# A nanobody loop against a plant lipid transfer protein fold

A glutamate stands out among the leucines of this binding site, a negative charge on a largely nonpolar patch. It belongs to the target, a flowering-plant protein with a bifunctional inhibitor/lipid transfer protein/seed storage helical domain. The binder is a 126-residue nanobody. All structures and outcomes here are computed predictions of the interface, unsupported by experiment.

Target: MVMKENKNLCNMNEDGLDACKPSVTQPEPTQPTTKCCEALTGADLQCLCSYKNSAELPLLGIDPTLAAALPKECNLTPPPNCSN

Starting nanobody: QVQLVESGGGLVQPGGSLRLSCAASGSDFSKTNMGWYRQAPGKQRELVAHISSGGSTNYADSVKGRFTISRDNAKNTVYLQMNSLKPEDTAVYYCNEAPDLNLLSVLRSLKKERSWGQGTQVTVSS

This is the structural model for those sequences.
């Protein structure tokens, strides 16, 4: 039994977000780790999609195309609004 | 509550220069990170230049080498020097407080509603 009333962001904690960052960061994105893919499996992918157009994320080197493709790299079905 | 007034925009030919100013009030300016953002018609607002409270600067790739952000804490003012302007730089430019440039801080800041000023229009046209 898991008592997780609230996740920090879209059912992902800080460790999950940090694990996935290298896979969405240019210029040399890495393949997602098992930790990243496990975190995405438990995440609310539709909720994460709402951040894809952040004014600040691109300056961190986060590529919105890589971010939208990441669930597919983990064999997950991306939300419809984020796959295009 | 922070109040922000942008100025210095205008019409300029390609290759020209403009210097934008941002007067901030209502906060401890010396301890805040500041950013210049822009929004062109039909596009999302984007952060193009960031200056930390300690003076470290970061730029979007589209403006690196052409834009320089600076701050004057005594005047509570942030500047954006824009050189070698291109038609693609046409937008309304806004300043605002910005998060620390790390993933978690940026994502946490998106839950927080920010107040934006009126902005200053920059138009780069022949």
């Amino acid at each position: 039994m898991v008592m997780k009333e609230n996740k920090n962001l879209c059912n992902m904690n800080e460790d999950g977000l940090d694990a996935c960052k290298p896979s969405v960061t240019q210029p040399e994105p890495t393949q997602p780790t098992t930790k990243c893919c496990e975190a995405l499996t438990g995440a609310d992918l539709q909720c994460l999609c709402s951040y894809k157009n952040s004014a600040e994320l691109p300056l961190l080197g986060i590529d919105p195309t890589l971010a939208a493709a990441l669930p597919k790299e983990c064999n997950l079905t991306p939300p419809p609004n984020c796959s295009n | 509550q922070v109040q922000l007034v942008e100025s210095g925009g205008g019409l300029v030919q390609p290759g020209g220069s403009l210097r934008l100013s941002c007067a901030a009030s209502g906060s401890d300016f010396s301890k805040t990170n500041m950013g210049w953002y822009r929004q062109a018609p039909g596009k999302q607002r984007e952060l193009v230049a960031h200056i930390s409270s300690g003076g470290s600067t970061n730029y979007a790739d589209s403006v690196k080498g052409r834009f320089t952000i600076s701050r004057d804490n005594a005047k509570n003012t942030v500047y954006l020097q824009m050189n070698s302007l291109k038609p693609e730089d046409t937008a309304v430019y806004y300043c605002n407080e910005a998060p620390d440039l790390n993933l978690l801080s940026v994502l946490r800041s998106l839950k927080k509603e920010r107040s934006w000023g009126q902005g200053t229009q920059v138009t780069v046209s022949s």

Numbering runs sequentially along each chain, without an antibody scheme. That glutamate is the target's Glu56. It takes a hydrogen bond from the binder's framework Tyr37 and forms a salt bridge with Arg114 in CDR3, the loop that supplies most of the contacts. A script chooses the mutations, all in the binder, and each design is compared with the parent, the best design so far.

## The CDR3 leucines and the target's Tyr51

L101Y+L107N is expected to reduce affinity sharply. In the parent, Leu101 rests on the target's Leu59 and Leu60, while Leu107 lies against its Leu9, Leu17, Tyr51 and Leu57. The mutant has no reliable pose, but a bulky ring and a polar amide may fit these nonpolar surfaces poorly.

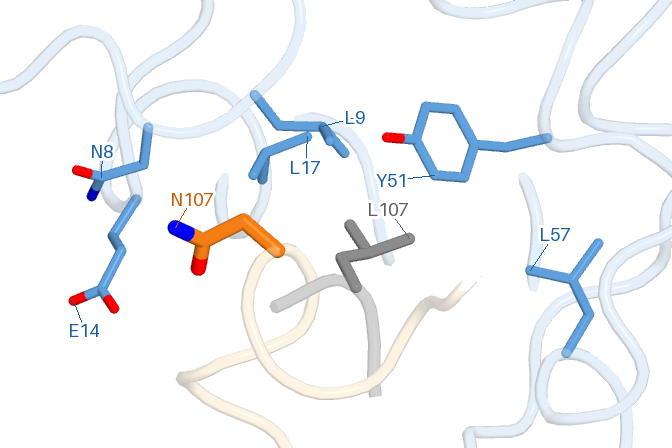
L107N near the target's Leu9, Leu17, Tyr51 and Leu57, with the old side chain gray, the new one orange and target residues blue. Only one of the repeated predictions is pictured each time, with dashes for its possible hydrogen bonds; the text goes by what most predictions agree on, which may be fewer bonds.

N58T+K111A is expected to leave affinity about the same. In CDR2, Thr58 sits more firmly on the target's Leu59 than asparagine does. Ala111 gives up the lysine's packing on the target's Leu9 and its hydrogen bond to Tyr51, which it now only grazes. The starting design remains the parent.

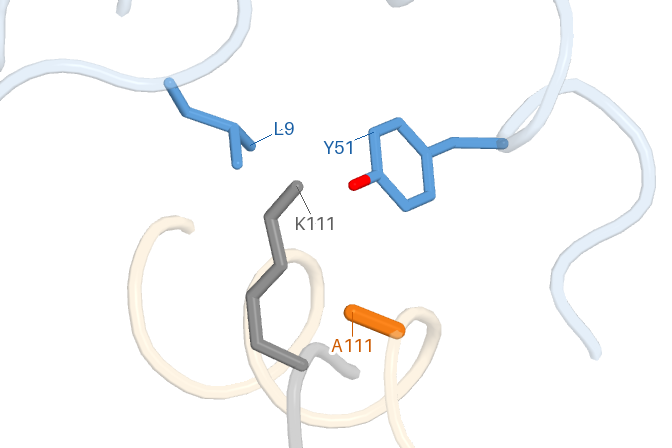
K111A beside the target's Leu9 and Tyr51.

With L101Y+L107S, the expectation is reduced affinity. The same two leucine contacts are at stake, and again the binder cannot be placed with confidence. Tyr101 is common to both weakened designs, but each also puts a small polar residue at 107, so the cause stays open.

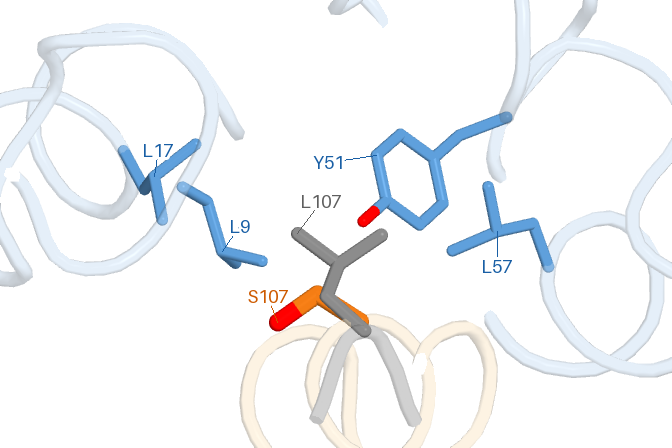
L107S, laid onto the parent's pose, with the target's Leu9, Leu17, Tyr51 and Leu57.

L104G+K111G makes little difference to predicted affinity. Gly104 loses the leucine's contact with the target's Glu14 and merely brushes Leu9, while Gly111 has no lasting contact. Neither original side chain seems essential.

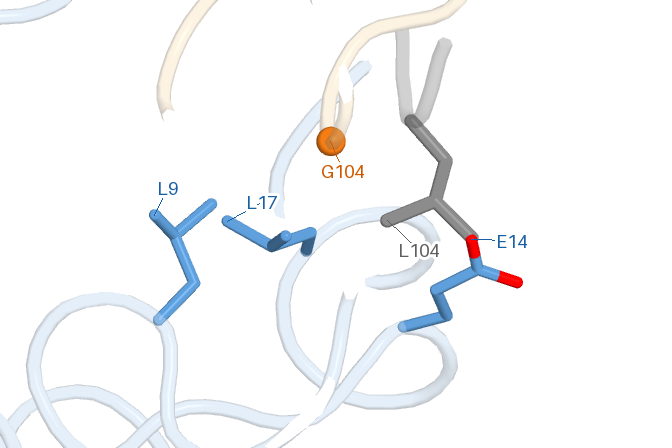
L104G near the target's Leu9, Glu14 and Leu17.

For R108E+K111G, no real change in affinity is expected. Arg108 hardly reaches the target's Asn8, whereas Glu108 forms a salt bridge with its Lys7, and Gly111 again lets go. An ion pair at an exposed edge often earns little, because water already satisfies both charges.

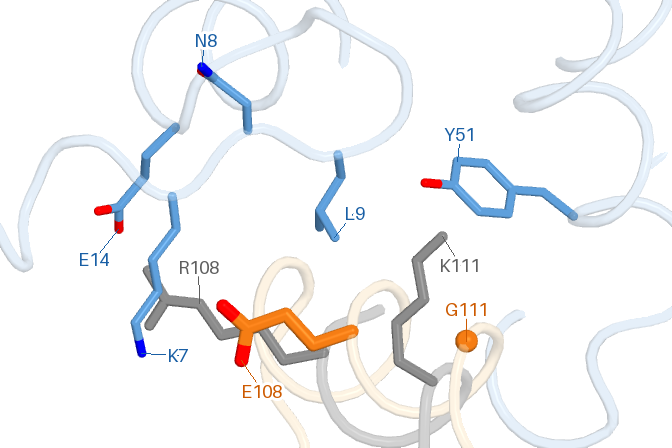
R108E+K111G with the target's Lys7, Asn8, Leu9 and Tyr51.

## The middle of the loop

V106F+L107Y is expected to preserve affinity. Phe106 keeps the valine's contacts with the target's Glu56 and Leu60 and trades Leu57 for Tyr51. Tyr107 retains only the target's Leu9. The binder's Lys112 also reaches Tyr51, and its Leu110 leaves Ser54, suggesting that the loop rearranges around the rings.

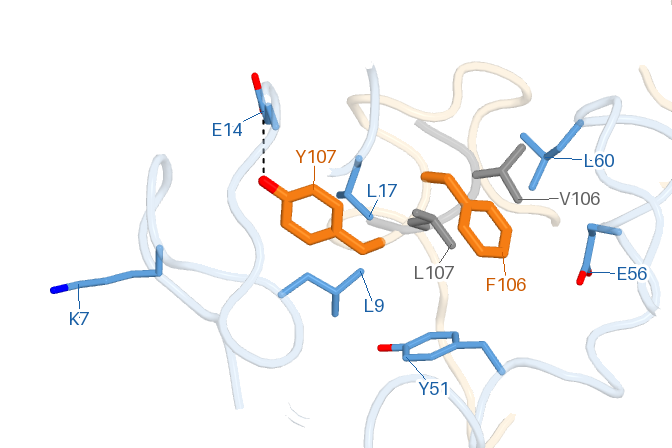
V106F+L107Y with the target's Leu9, Tyr51, Glu56 and Leu60.

Predicted affinity also holds with Y59K+L107E. The binder's position 59 only skims the target either way. Glu107 stays on the target's Leu9 and Tyr51 but loses Leu17 and Leu57. The binder's Leu103 shifts from Leu17 to Leu9 and Leu60 and gains a backbone hydrogen bond to Tyr51, perhaps compensating. That 107 can accept a charge points suspicion at Tyr101 in the earlier losses.

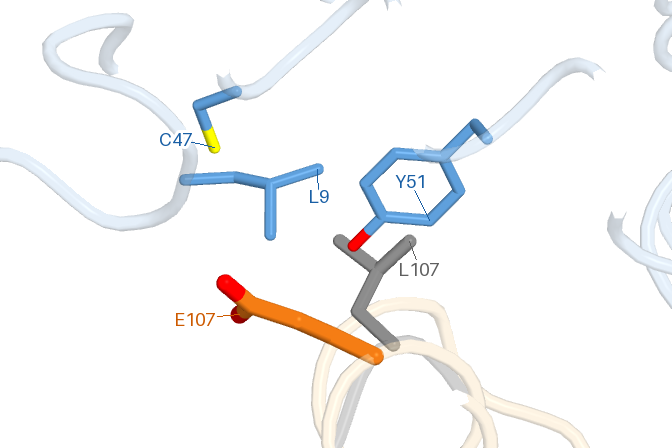
L107E, with the old binder laid onto the new pose, beside the target's Leu9 and Tyr51.

L103I+L104V is expected to be neutral for affinity. Ile103 covers the target's Leu17, Lys21 and Ile62, as leucine does. The shorter Val104 makes only glancing contact with its Leu9, Glu14 and Leu17.

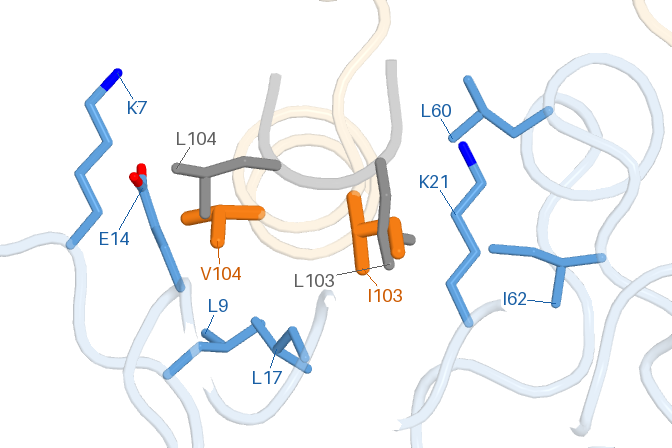
L103I+L104V with the target's Glu14, Leu17, Lys21 and Ile62.

## The flanks of the target's Glu56

P99N+L110V is expected to reduce affinity. The parent's Pro99 lies against the target's Glu56, and its Leu110 against Tyr51 and Ser54. No dependable pose shows what replaces these contacts. Proline restricts the backbone, so removing it may loosen the base of CDR3.

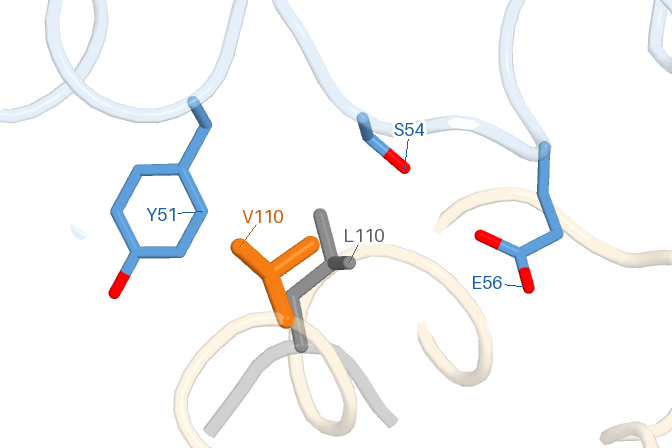
L110V near the target's Tyr51, Ser54 and Glu56.

P99H+L110M lowers the expected affinity as well, and its placement is uncertain. Methionine is usually a mild substitute for leucine, which makes the lost proline the likelier cause, although neither mutation is tested alone.

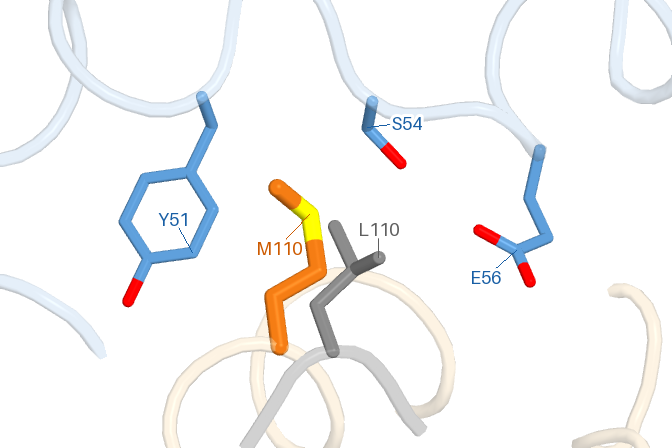
L110M near the target's Tyr51, Ser54 and Glu56.

## The rim of the site

L104H+K111V is expected to have little effect on affinity. His104 takes over the contact with the target's Glu14. Val111 loses the hydrogen bond and scarcely meets Tyr51, while the binder's Arg108 settles on the target's Leu9. Once more, the lysine looks dispensable.

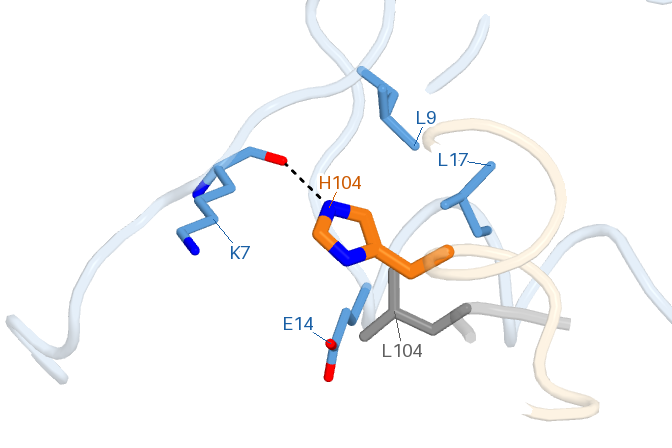
L104H with the target's Leu9, Glu14 and Leu17.

L103M+L110W leaves predicted affinity level. Met103 keeps the target's Ile62 but exchanges Leu17 and Lys21 for Leu60. Trp110 holds the target's Tyr51 and Ser54, adds Asn53, and hydrogen-bonds to the backbone of Ser50. Gains may offset losses here, and the tolerance at 110 supports a role for Pro99.

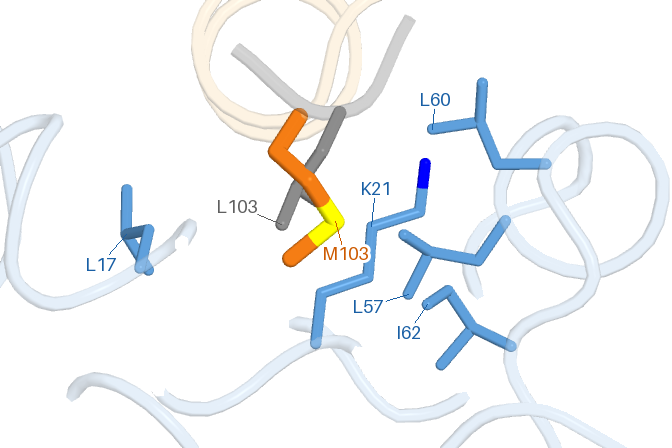
L103M among the target's Leu17, Lys21, Leu60 and Ile62.

With L104H+R108I, affinity is expected to stay about where it is. His104 lies on the target's Glu14 and Leu17, and Ile108 swaps a faint contact with Asn8 for one with Leu9. The parent is still the starting design.

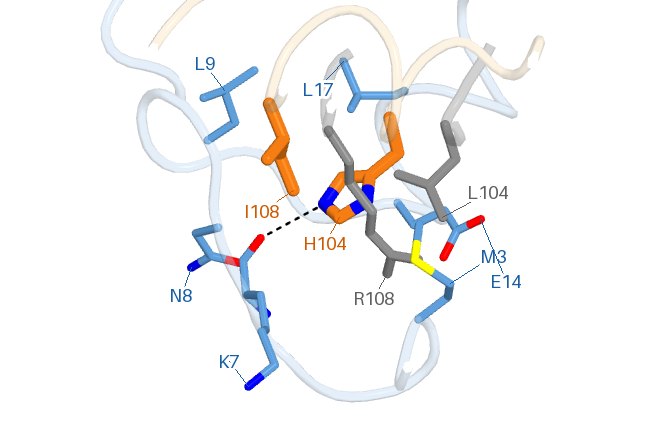
L104H+R108I with the target's Asn8, Leu9, Glu14 and Leu17.

## The loop between the target's Glu14 and Leu60

L101G+L104I is expected to reduce affinity greatly. No trustworthy pose emerges. Since 104 has accepted glycine, valine and histidine, the likelier cause is Gly101, which has no side chain to cover the target's Leu59 and Leu60.

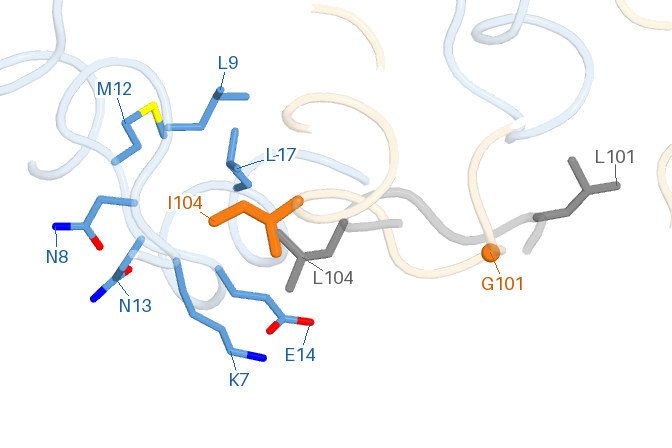
L101G+L104I, with the target's Leu9, Asn13, Glu14 and Leu17 drawn.

L104Q+V106R brings an expected drop in affinity, with no settled binding mode. The parent's Val106 is tucked against the target's Glu56, Leu57 and Leu60. Arginine might seem to suit the glutamate, but it would probably push a long, charged side chain against the leucines. Gln104 may contribute too.

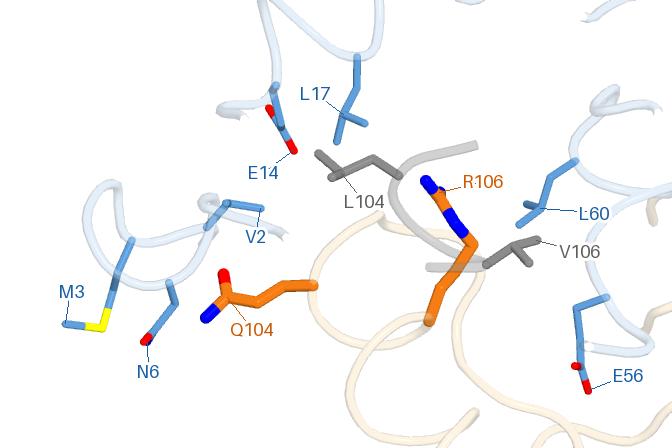
L104Q+V106R with the target's Glu14, Leu17, Glu56 and Leu60.

L104F+V106L is expected to enhance affinity. Where Leu104 meets only the target's Glu14, Phe104 spreads across Lys7, Asn8, Asn13, Glu14 and Leu17. Leu106 keeps the target's Glu56 and Leu60 but not Leu57. The binder's Arg108 gains a contact, while Leu103, Leu107 and Leu110 each give some up. The broad ring plausibly buries more surface, though the mutations share the credit. This design becomes the parent.

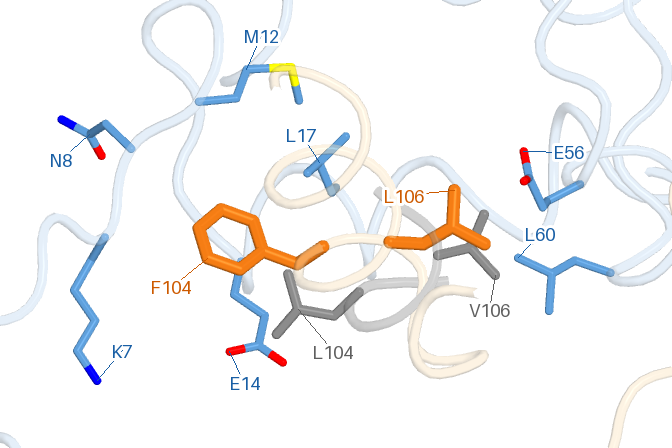
L104F+V106L with the target's Lys7, Asn8, Glu14, Leu17, Glu56 and Leu60.

L101I+F104P is expected to reduce affinity steeply, and its pose is unresolved. Proline removes the ring that lies over the target's Glu14 and Leu17 and may distort the loop. Isoleucine branches closer to the backbone than Leu101 and may fit the target's Leu59 less well. The parent stands.

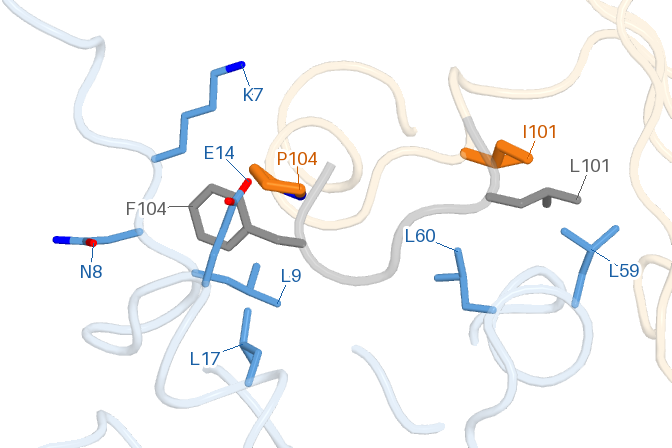
L101I+F104P with the target's Glu14, Leu17, Leu59 and Leu60.

F29V+S105R is expected to enhance affinity greatly. Position 29, in CDR1, makes no steady target contact before or after. Ser105 makes none either, and Arg105 only brushes the target's Glu14. The binder's Leu103 regains the target's Leu17, Phe104 adds Leu9, and Leu106 leaves Leu60. These shifts do not explain so large a gain, though attraction to Glu14 or an altered loop shape could contribute. Both mutations are carried forward.

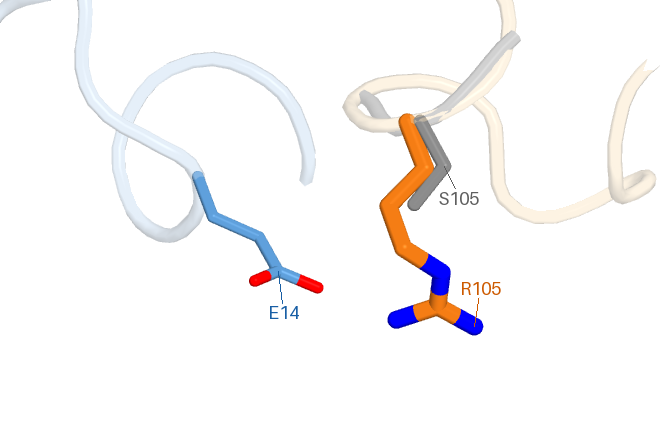
S105R beside the target's Glu14.

## The whole interface

The best design is F29V+L104F+S105R+V106L, with a confidently modelled interface and a predicted affinity far above that of the start.

Final nanobody: QVQLVESGGGLVQPGGSLRLSCAASGSDVSKTNMGWYRQAPGKQRELVAHISSGGSTNYADSVKGRFTISRDNAKNTVYLQMNSLKPEDTAVYYCNEAPDLNLFRLLRSLKKERSWGQGTQVTVSS

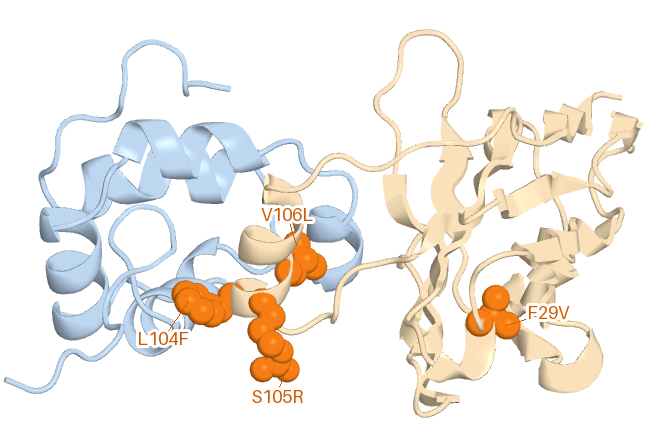
The final complex, with the target pale blue, the binder pale orange and the side chains that differ from the start as orange spheres.

The predictions favor a binder that surrounds the target's Glu56, with Tyr37 giving a hydrogen bond, Arg114 a salt bridge, and Leu47 and Pro99 packing. Leu47 also makes a backbone hydrogen bond to the target's Ala55. Of these binder residues, only Pro99 is probed by mutation.

Beside that polar center, the models favor nonpolar cover: leucine at 101 for the target's Leu59 and Leu60, an aliphatic residue at 103 for Leu17 and Ile62, and a hydrophobic one at 106. The leucines at 107 and 110 contact the target's Tyr51 but tolerate some replacements. Toward the target's Glu14, which accepts a hydrogen bond from the binder's Asn102, the preferred design has phenylalanine at 104 and arginine at 105, along with valine at 29 away from the interface. Positions 108 and 111 appear permissive.

The predictions argue against replacing Leu101 or Pro99, and against arginine at 106 or proline at 104, although each warning rests on paired mutations.